# Editing an antibody against a DUF924 protein

The target, a DUF924 domain-containing protein from Gammaproteobacteria (possibly a single domain of it): MILLDQFTRNIHRNTPKSFAGDAQALALALQAVDSGADRQLPEVARVFMYLPLEHAEDPAMQQRSVAAFEALLESTTDAELRDYLAGTLDYAHRHQAVIARFCRFPHRNHILGRASTAEEAEYLAQPGSGF

The starting antibody Fv, heavy and light variable domains: VH: EVQLVESGGGVVQPGRSLRLSCAASGFDFSTYSLHWVRQAPGRGLEWVAVILPRSTVTHYVDSVKGRFTISRDNSKNTLYLQMNSLRAEDTAVYFCASTDPLRRNTLDYWGQGTLVTVSS VL: DIQMTQSPSSLSASVGDRVTITCRASQSIDDDLNWYQQKPGKAPNLLIFAASSLQSGVPSRFSGSGSGTEFTLTISSLQPEDFAAYYCLQYINFRGTFGQGTRLEIK

Co-folded model of the target and the binder:
């Protein structure tokens, strides 16, 4: 499948930390989800396909991210794989909460040249604020 | 001010059922994971169950699987624990607790607890 | 599942003493370790999260350290109000496990 091959190549070129601002990866993820092509992938590959949604500074994309990771977990029966996927769903919920609170990811502010607000600076002082 | 208030505890016979409630206020309930934790008299704390913000993901300690059901109603800011087939070893104070999604893997807020006694 | 082994189970100490409580995880939990204080008849209160981060409002005589499988809670100069039970908790992958607790008695 050509779409599947494109996603596989994009996953290998982009790490989760480097997906910020990758509009091509986001567009491919949306196409796969909207068409149902993501459901043809093995579970781990689906996790990587959904990362552009999780990394988007957009509440609508965050909602789609959580829904995608939840559906993936719910469709999986292997106990060890379900443990892994529960962790990926937890990260999706945490990303969504950050966007709901700040409308952006504060840990990116420095590298993007964005001034942090006082509330964002307080958040950034916590362990794990960069994921 | 964050508040978690448990209710529904009481004395019941073994094999009977009881439903606990936890009313929450002072935070965005719908975005928090929620927990039940219990403590038998004179004993330590035991984690019992969790439910994620969407009610489709739950986990339980092995000793209560198949007997207890955790649930939530986000429109009422209320957490529930349905306890079926109660046993003497289920006797405990039951606390509800919450996890702030902005803080990793922590039970941040706790209620005061409600006592469940299972005895003949 | 991850087992948490806490020691000692009870401890008597005098005001001003330094006390240390330990927790051991059966497998690595990185820094996802929490410490709670519970006074008689009360709900637990968070002291330390992420192994070493002090919760707001907790006195600086409390500190936490460790990562991986070995963790400690230290009270640098014990005060009368520190009489309580202390518990460690790990909560990863939506499954929580408490240590069995330490009862701290002040003499």
């Amino acid at each position: 499948m050509i779409l599947l091959d494109q996603f596989t190549r994009n996953i290998h070129r982009n790490t989760p930390k480097s997906f910020a601002g990758d509009a091509q990866a986001l567009a491919l993820a949306l196409q796969a989800v909207d068409s149902g092509a993501d459901r043809q992938l093995p579970e781990v590959a689906r996790v990587f396909m959904y990362l552009p949604l999780e990394h988007a500074e957009d509440p609508a994309m965050q909602q789609r991210s959580v829904a995608a990771f939840e559906a993936l977990l719910e469709s999986t029966t292997d106990a060890e794989l379900r443990d892994y996927l529960a962790g990926t769903l937890d990260y999706a919920h945490r990303h969504q909460a950050v966007i709901a609170r700040f409308c952006r990811f504060p840990h990116r502010n420095h590298i993007l040249g964005r001034a942090s607000t006082a509330e964002e600076a307080e958040y950034l002082a916590q362990p794990g604020s960069g994921f | 001010e964050v508040q978690l208030v448990e209710s529904g505890g009481g004395v019941v016979q073994p094999g009977r059922s009881l439903r606990l409630s936890c009313a929450a206020s002072g935070f965005d309930f719908s975005t928090y994971s929620l927990h039940w934790v219990r403590q038998a008299p004179g004993r330590g704390l035991e984690w019992v169950a969790v439910i994620l913000p969407r009610s489709t993901v739950t986990h339980y300690v092995d000793s209560v699987k198949g007997r207890f059901t955790i649930s939530r109603d986000n429109s009422k800011n209320t957490l529930y624990l349905q306890m079926n087939s109660l046993r003497a070893e289920d006797t405990a104070v039951y606390f509800c607790a919450s996890t702030d999604p902005l803080r990793r893997n922590t039970l941040d807020y706790w209620g005061q607890g409600t006592l469940v006694t299972v005895s003949s | 599942d991850i087992q948490m082994t806490q020691s000692p189970s009870s401890l008597s100490a005098s005001v001003g003493d330094r006390v240390t409580i330990t927790c051991r995880a059966s497998q690595s939990i990185d820094d996802d370790l929490n410490w709670y204080q519970q006074k008689p008849g009360k709900a637990p209160n968070l002291l330390i999260f992420a192994a070493s981060s002090l919760q707001s409002g907790v006195p600086s005589r409390f500190s936490g350290s460790g990562s991986g499988t070995e963790f400690t809670l230290t009270i640098s100069s014990l005060q009368p109000e520190d009489f309580a039970a202390y518990y460690c908790l790990q909560y990863i992958n939506f499954r929580g496990t408490f240590g069995q607790g330490t009862r701290l008695e002040i003499k």

The site is mostly helical. Acidic Glu70, Asp83 and Asp90 lie among Leu73, Ala86 and Leu89, followed by His93, Arg94, Ala97, Val98 and Arg101. Tyr123 and a loop bearing Gln126 and Pro127 also contribute.

Antibody residues carry H: for the heavy chain or L: for the light, and are numbered sequentially along each chain. Target residues have no prefix. Each variant is built on the best design so far, called the baseline, and compared with it. All structures and effects on binding are computed, not measured.

## 1. How does histidine in place of H:Arg103 rank against the baseline?

About level in predicted binding, so the baseline stands. In CDR-H3, the arginine only grazes Gln126, whereas histidine forms a hydrogen bond with it. Elsewhere, H:Thr56 loses its hydrogen bond to Glu70, so gain and loss may cancel.

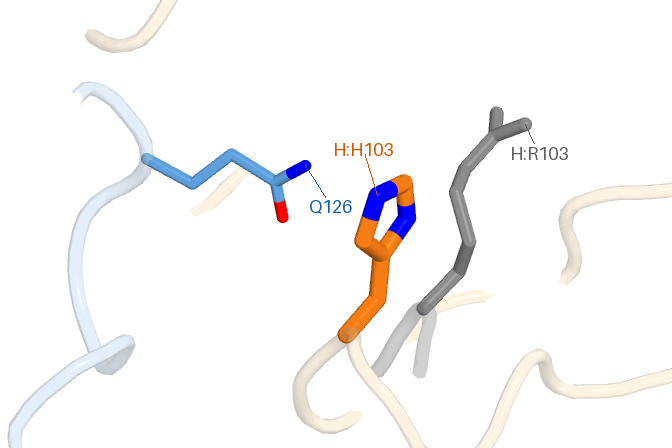
Histidine in place of H:Arg103 near Gln126, with the old side chain gray, the new one orange and the target blue. Each close-up shows one of several predicted models, with close polar atoms joined by dashes; a bond that most other predictions lack is treated as absent in the text.

## 2. Which way, if any, does asparagine in place of H:Arg54 move binding?

Upward, in the prediction, and this variant becomes the baseline. The CDR-H2 arginine lies against Glu70 and forms a salt bridge with it. Asparagine keeps that contact with a hydrogen bond and also touches His93, although the bond from H:Thr56 to Glu70 disappears.

Surface salt bridges often earn little, since both charges are already comfortable in water. A compact, neutral amide may simply fit here better than a long, flexible arginine.

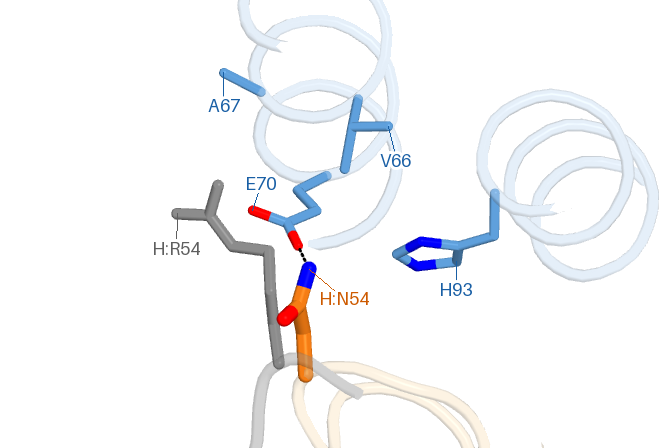
Asparagine in place of H:Arg54, with Val66, Ala67, Glu70 and His93.

## 3. Does binding survive valine in place of H:Leu102 intact?

No, it is predicted to weaken, and leucine stays. This CDR-H3 residue nestles against Ala97, Val98, Arg101 and Tyr123. Valine meets the same residues, and H:Asp100 even gains a salt bridge to Arg101, so the contacts alone do not explain the loss. Being shorter and branched nearer the backbone, valine probably fills this largely nonpolar patch less well.

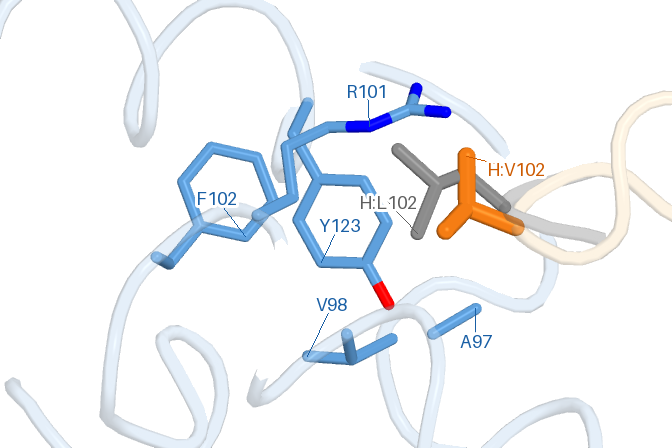
Valine in place of H:Leu102, with Ala97, Val98, Arg101 and Tyr123.

## 4. Do glutamate in place of H:Pro101 and arginine in place of L:Ser53 strengthen binding?

No, predicted binding gets much weaker, and neither edit is kept. In the baseline, the CDR-H3 proline rests on Ala97 and the CDR-L2 serine on Pro127. The variant cannot be placed reliably on the target, so its contacts are unknown.

Both edits bring a charge to a nonpolar partner, and removing proline may also loosen the loop. Either edit could be responsible.

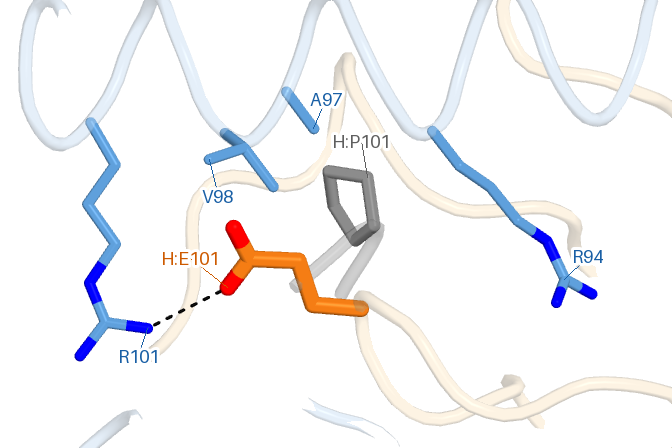
Glutamate in place of H:Pro101, with Arg94, Ala97, Val98 and Arg101.

## 5. Is binding worse or better with methionine in place of L:Phe49 and leucine in place of L:Phe94?

Better, as modelled, and both edits join the baseline. At framework position L:49, methionine takes over the ring's contact with Pro127. In CDR-L3, phenylalanine covers Ala86, Gly87 and Asp90, while leucine touches only Ala86 and Asp90.

CDR-H3 gains too: the backbone of H:Arg103 hydrogen-bonds to Arg94, and H:Arg104 settles against Pro127. Trading rigid rings for more adaptable side chains may let the antibody seat better, though the credit cannot be divided between the edits.

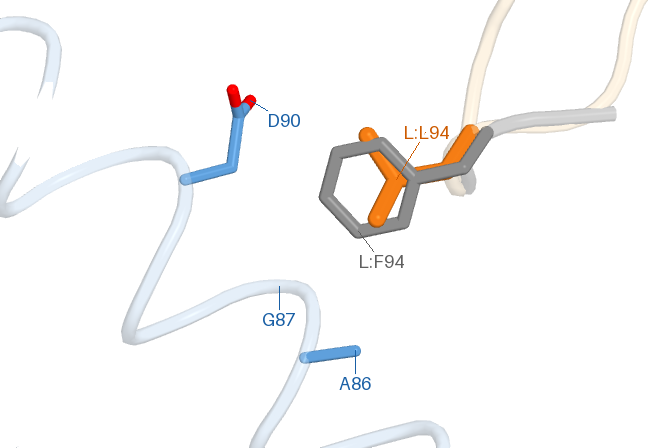
Leucine in place of L:Phe94 beside Ala86, Gly87 and Asp90, with the old binder laid onto the new pose.

## 6. Where do isoleucine in place of H:Val57 and glycine in place of L:Gln27 rank against the baseline?

Far below it in predicted binding, so both are dropped. The CDR-H2 valine touches Ala86 in this baseline, while the larger isoleucine meets Leu73 and Leu89 instead. Position L:27, in CDR-L1, makes no lasting contact before or after.

The new hydrophobic contacts look attractive, but H:Arg103 and H:Asn105 lose their hydrogen bonds to Arg94, and H:Arg104 leaves Pro127. Isoleucine might nudge the antibody out of position, or glycine might loosen its own loop.

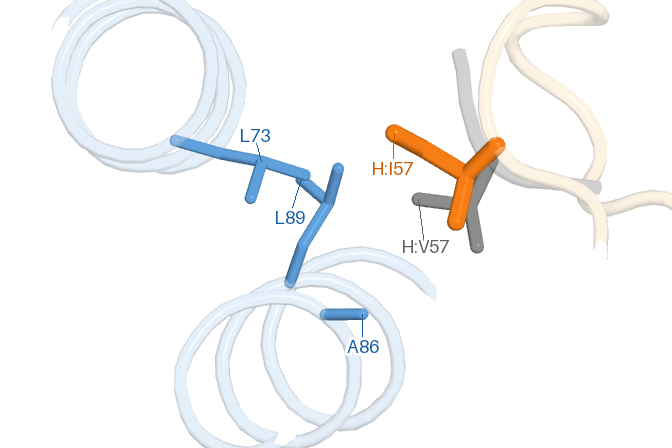
Isoleucine in place of H:Val57, with Leu73, Ala86 and Leu89.

## 7. In what direction, if any, does serine in place of H:Arg103 shift binding?

Downward, by prediction, and arginine remains. In the present baseline, this residue hydrogen-bonds to Arg94 through its backbone and also to Gln126. Serine preserves the backbone bond but seems too short to reach Gln126. Histidine, which did reach it, held level on the starting design, suggesting that polar reach matters more here than charge.

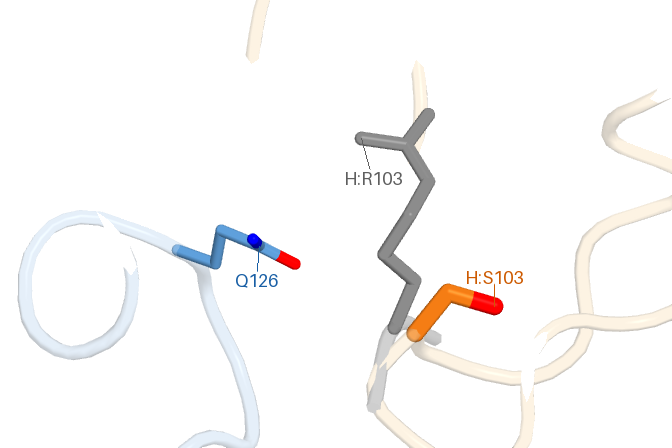
Serine in place of H:Arg103, near Gln126.

## 8. Does binding stay intact with glutamine in place of H:His59?

Yes, it is predicted to be about the same, and the baseline is unchanged. The CDR-H2 histidine just brushes Asp83 and Ala86, and glutamine brushes only Asp83. The salt bridge from L:Arg95 to Asp83 also goes, with no evident cost. This edge of the interface appears forgiving.

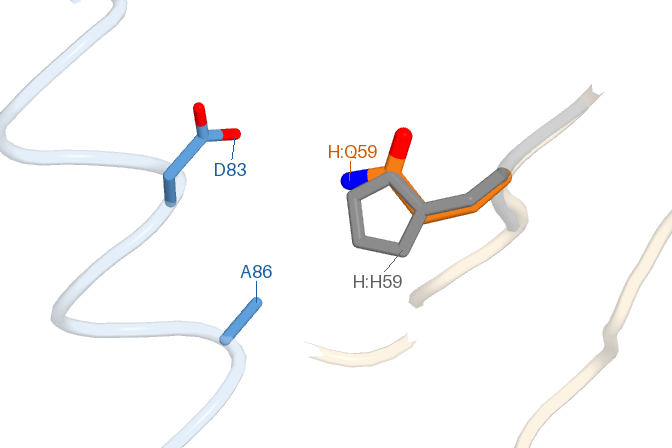
Glutamine in place of H:His59, with Asp83 and Ala86.

## 9. Do isoleucine in place of H:Pro101 and glycine in place of H:Leu102 make binding stronger?

No, computed binding falls sharply, and the pair is discarded. Proline had rested on Arg94 and Ala97. Isoleucine moves into leucine's former patch of Ala97, Val98, Arg101 and Tyr123, while glycine only skims the nearby surface.

The pose shifts. L:Asp31 and L:Asp32 gain salt bridges to Arg13 and Arg9, respectively, and H:Arg103 bonds to the backbone of Pro127, but H:Arg104 and L:Ala50 lose their hold on that proline. Filling the patch from a neighboring position apparently cannot replace the original loop arrangement.

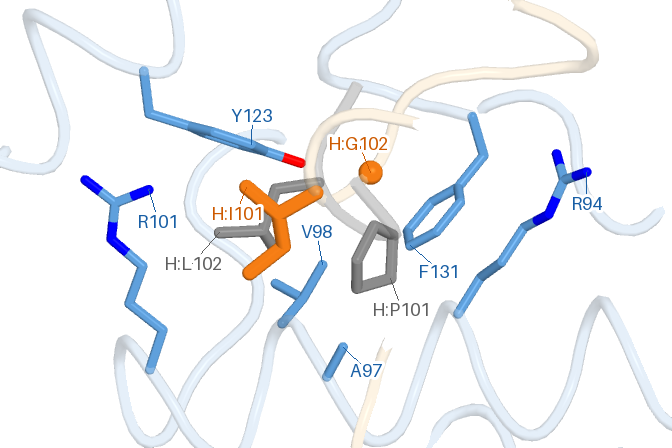
Isoleucine in place of H:Pro101 and glycine in place of H:Leu102, with Arg94, Ala97, Val98, Arg101, Tyr123 and Phe131.

## 10. Is binding worse or better with tyrosine in place of L:Leu94?

Much worse, in the prediction, so leucine is retained. Tyrosine keeps leucine's contacts with Ala86 and Asp90, adds Gly87 and hydrogen-bonds to Asp90. H:Asn54 also comes against Glu70, and H:Val57 against Leu73.

These gains do not account for the drop. A bulky ring may prop the antibody away from this stretch of helix, which would fit the earlier improvement when phenylalanine was replaced here, albeit alongside another edit.

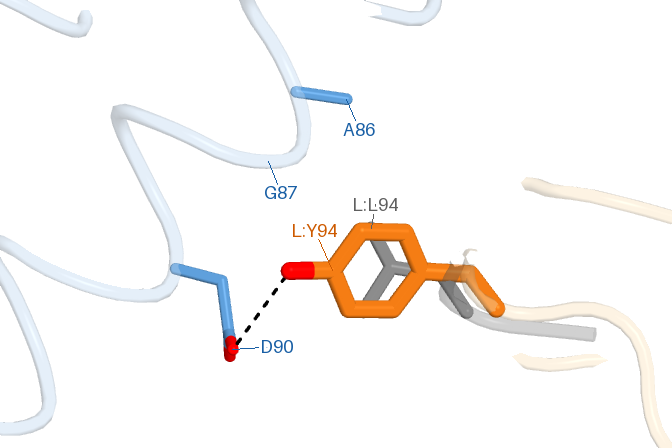
Tyrosine in place of L:Leu94, with Ala86, Gly87 and Asp90.

## 11. How does tyrosine in place of H:Leu52 compare with the baseline?

It ranks far lower in predicted binding and is set aside. The CDR-H2 leucine lies against Asp90. Tyrosine does too, and extends to Ala86, hydrogen-bonding to its backbone.

However, L:Leu94 loses contact with Ala86, and the backbone of H:Arg103 lets go of Arg94. The ring probably intrudes on space that the light chain already uses well.

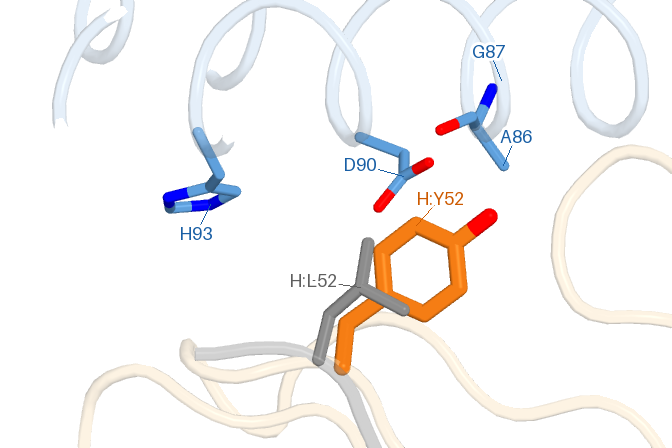
Tyrosine in place of H:Leu52, with Ala86, Gly87, Asp90 and His93.

## 12. Which way, if any, do phenylalanine in place of H:Leu102 and tyrosine in place of L:Gln27 move binding?

Steeply downward, as computed, and neither is carried forward. Phenylalanine meets the same patch as leucine. Where glutamine had no stable contact, tyrosine touches Ile2 and hydrogen-bonds to Asp5. Further contacts appear with Arg9, Asp83 and Phe131.

Meanwhile, H:Pro101 and the H:Arg103 backbone part from Arg94, and H:Arg104 from Pro127. Either ring could be drawing the antibody away from its central contacts in exchange for peripheral ones.

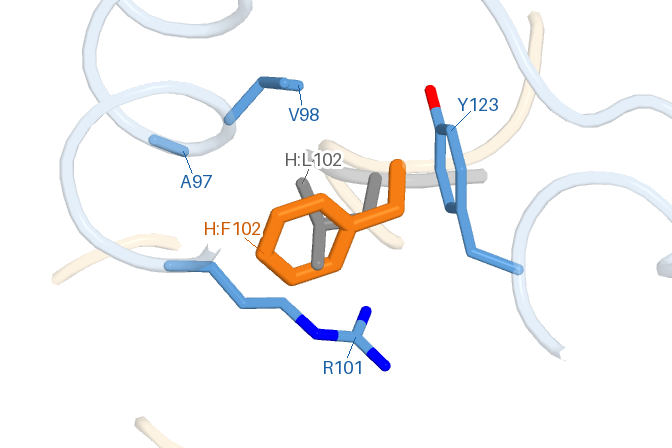
Phenylalanine in place of H:Leu102, with Ala97, Val98, Arg101 and Tyr123.

## 13. Does binding survive aspartate in place of H:Arg104 and arginine in place of L:Asn93 intact?

No, modelled binding weakens, and the baseline holds. In CDR-H3, aspartate trades arginine's contact with Pro127 for a salt bridge to Arg94. Position L:93, in CDR-L3, has no consistent partner with either side chain.

Pairing opposite charges looks sensible, but Arg94 loses its contacts with H:Pro101, H:Arg103 and H:Asn105. The bridge may displace a better network, although the light-chain edit could also contribute.

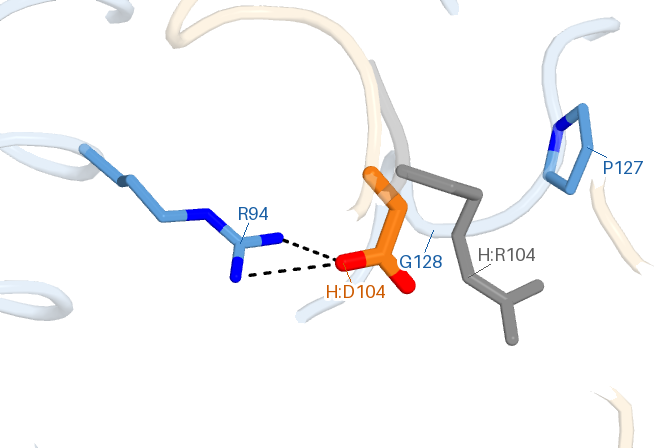
Aspartate in place of H:Arg104, with Arg94, Pro127 and Gly128.

## 14. Does glycine in place of H:Thr99 strengthen binding?

No, binding is predicted to get weaker, and threonine stays. It sits early in CDR-H3 and makes only glancing contact with Arg94. Glycine loses that contact, and H:Arg104 comes away from Pro127. Threonine may matter mainly by holding the loop in shape.

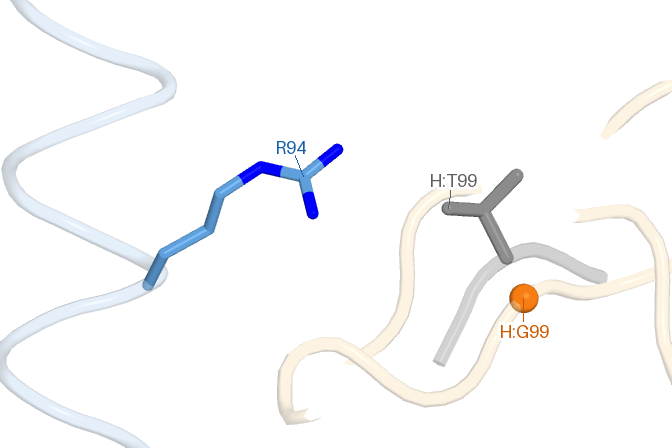
Glycine in place of H:Thr99, near Arg94.

## What this target wants from a binder

The best design is variant 5, which carries H:Asn54, L:Met49 and L:Leu94 and is predicted to bind far better than the start, with a confidently modelled interface.

Its sequence: VH: EVQLVESGGGVVQPGRSLRLSCAASGFDFSTYSLHWVRQAPGRGLEWVAVILPNSTVTHYVDSVKGRFTISRDNSKNTLYLQMNSLRAEDTAVYFCASTDPLRRNTLDYWGQGTLVTVSS VL: DIQMTQSPSSLSASVGDRVTITCRASQSIDDDLNWYQQKPGKAPNLLIMAASSLQSGVPSRFSGSGSGTEFTLTISSLQPEDFAAYYCLQYINLRGTFGQGTRLEIK

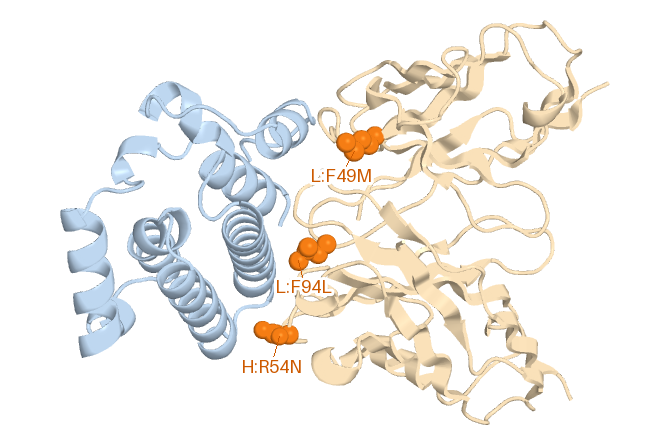
The final complex, with the target pale blue, the binder pale orange and the side chains that differ from the start as orange spheres.

The predictions favor an interface centered on CDR-H3. Leucine at H:102 fills the patch of Ala97, Val98, Arg101 and Tyr123, with H:Pro101 beside it and H:Thr99 probably supporting the loop. Arg94 takes hydrogen bonds from H:Asn105 and the H:103 backbone, while the side chain at H:103 should be polar and long enough to reach Gln126. H:Arg104, L:Met49, L:Ala50 and L:Ser53 gather around Pro127.

Along Ala86 and Asp90, the predictions prefer modest aliphatic side chains, with leucine at H:52 and L:94 and H:Val57 alongside. Asparagine is favored over arginine at H:54, though its direct contacts do not persist in the final model.

They argue against tyrosine at H:52 or L:94, smaller side chains at H:102, and glycine at H:99. Above all, they discourage chasing new hydrogen bonds or salt bridges at the expense of the contacts around Arg94 and Pro127.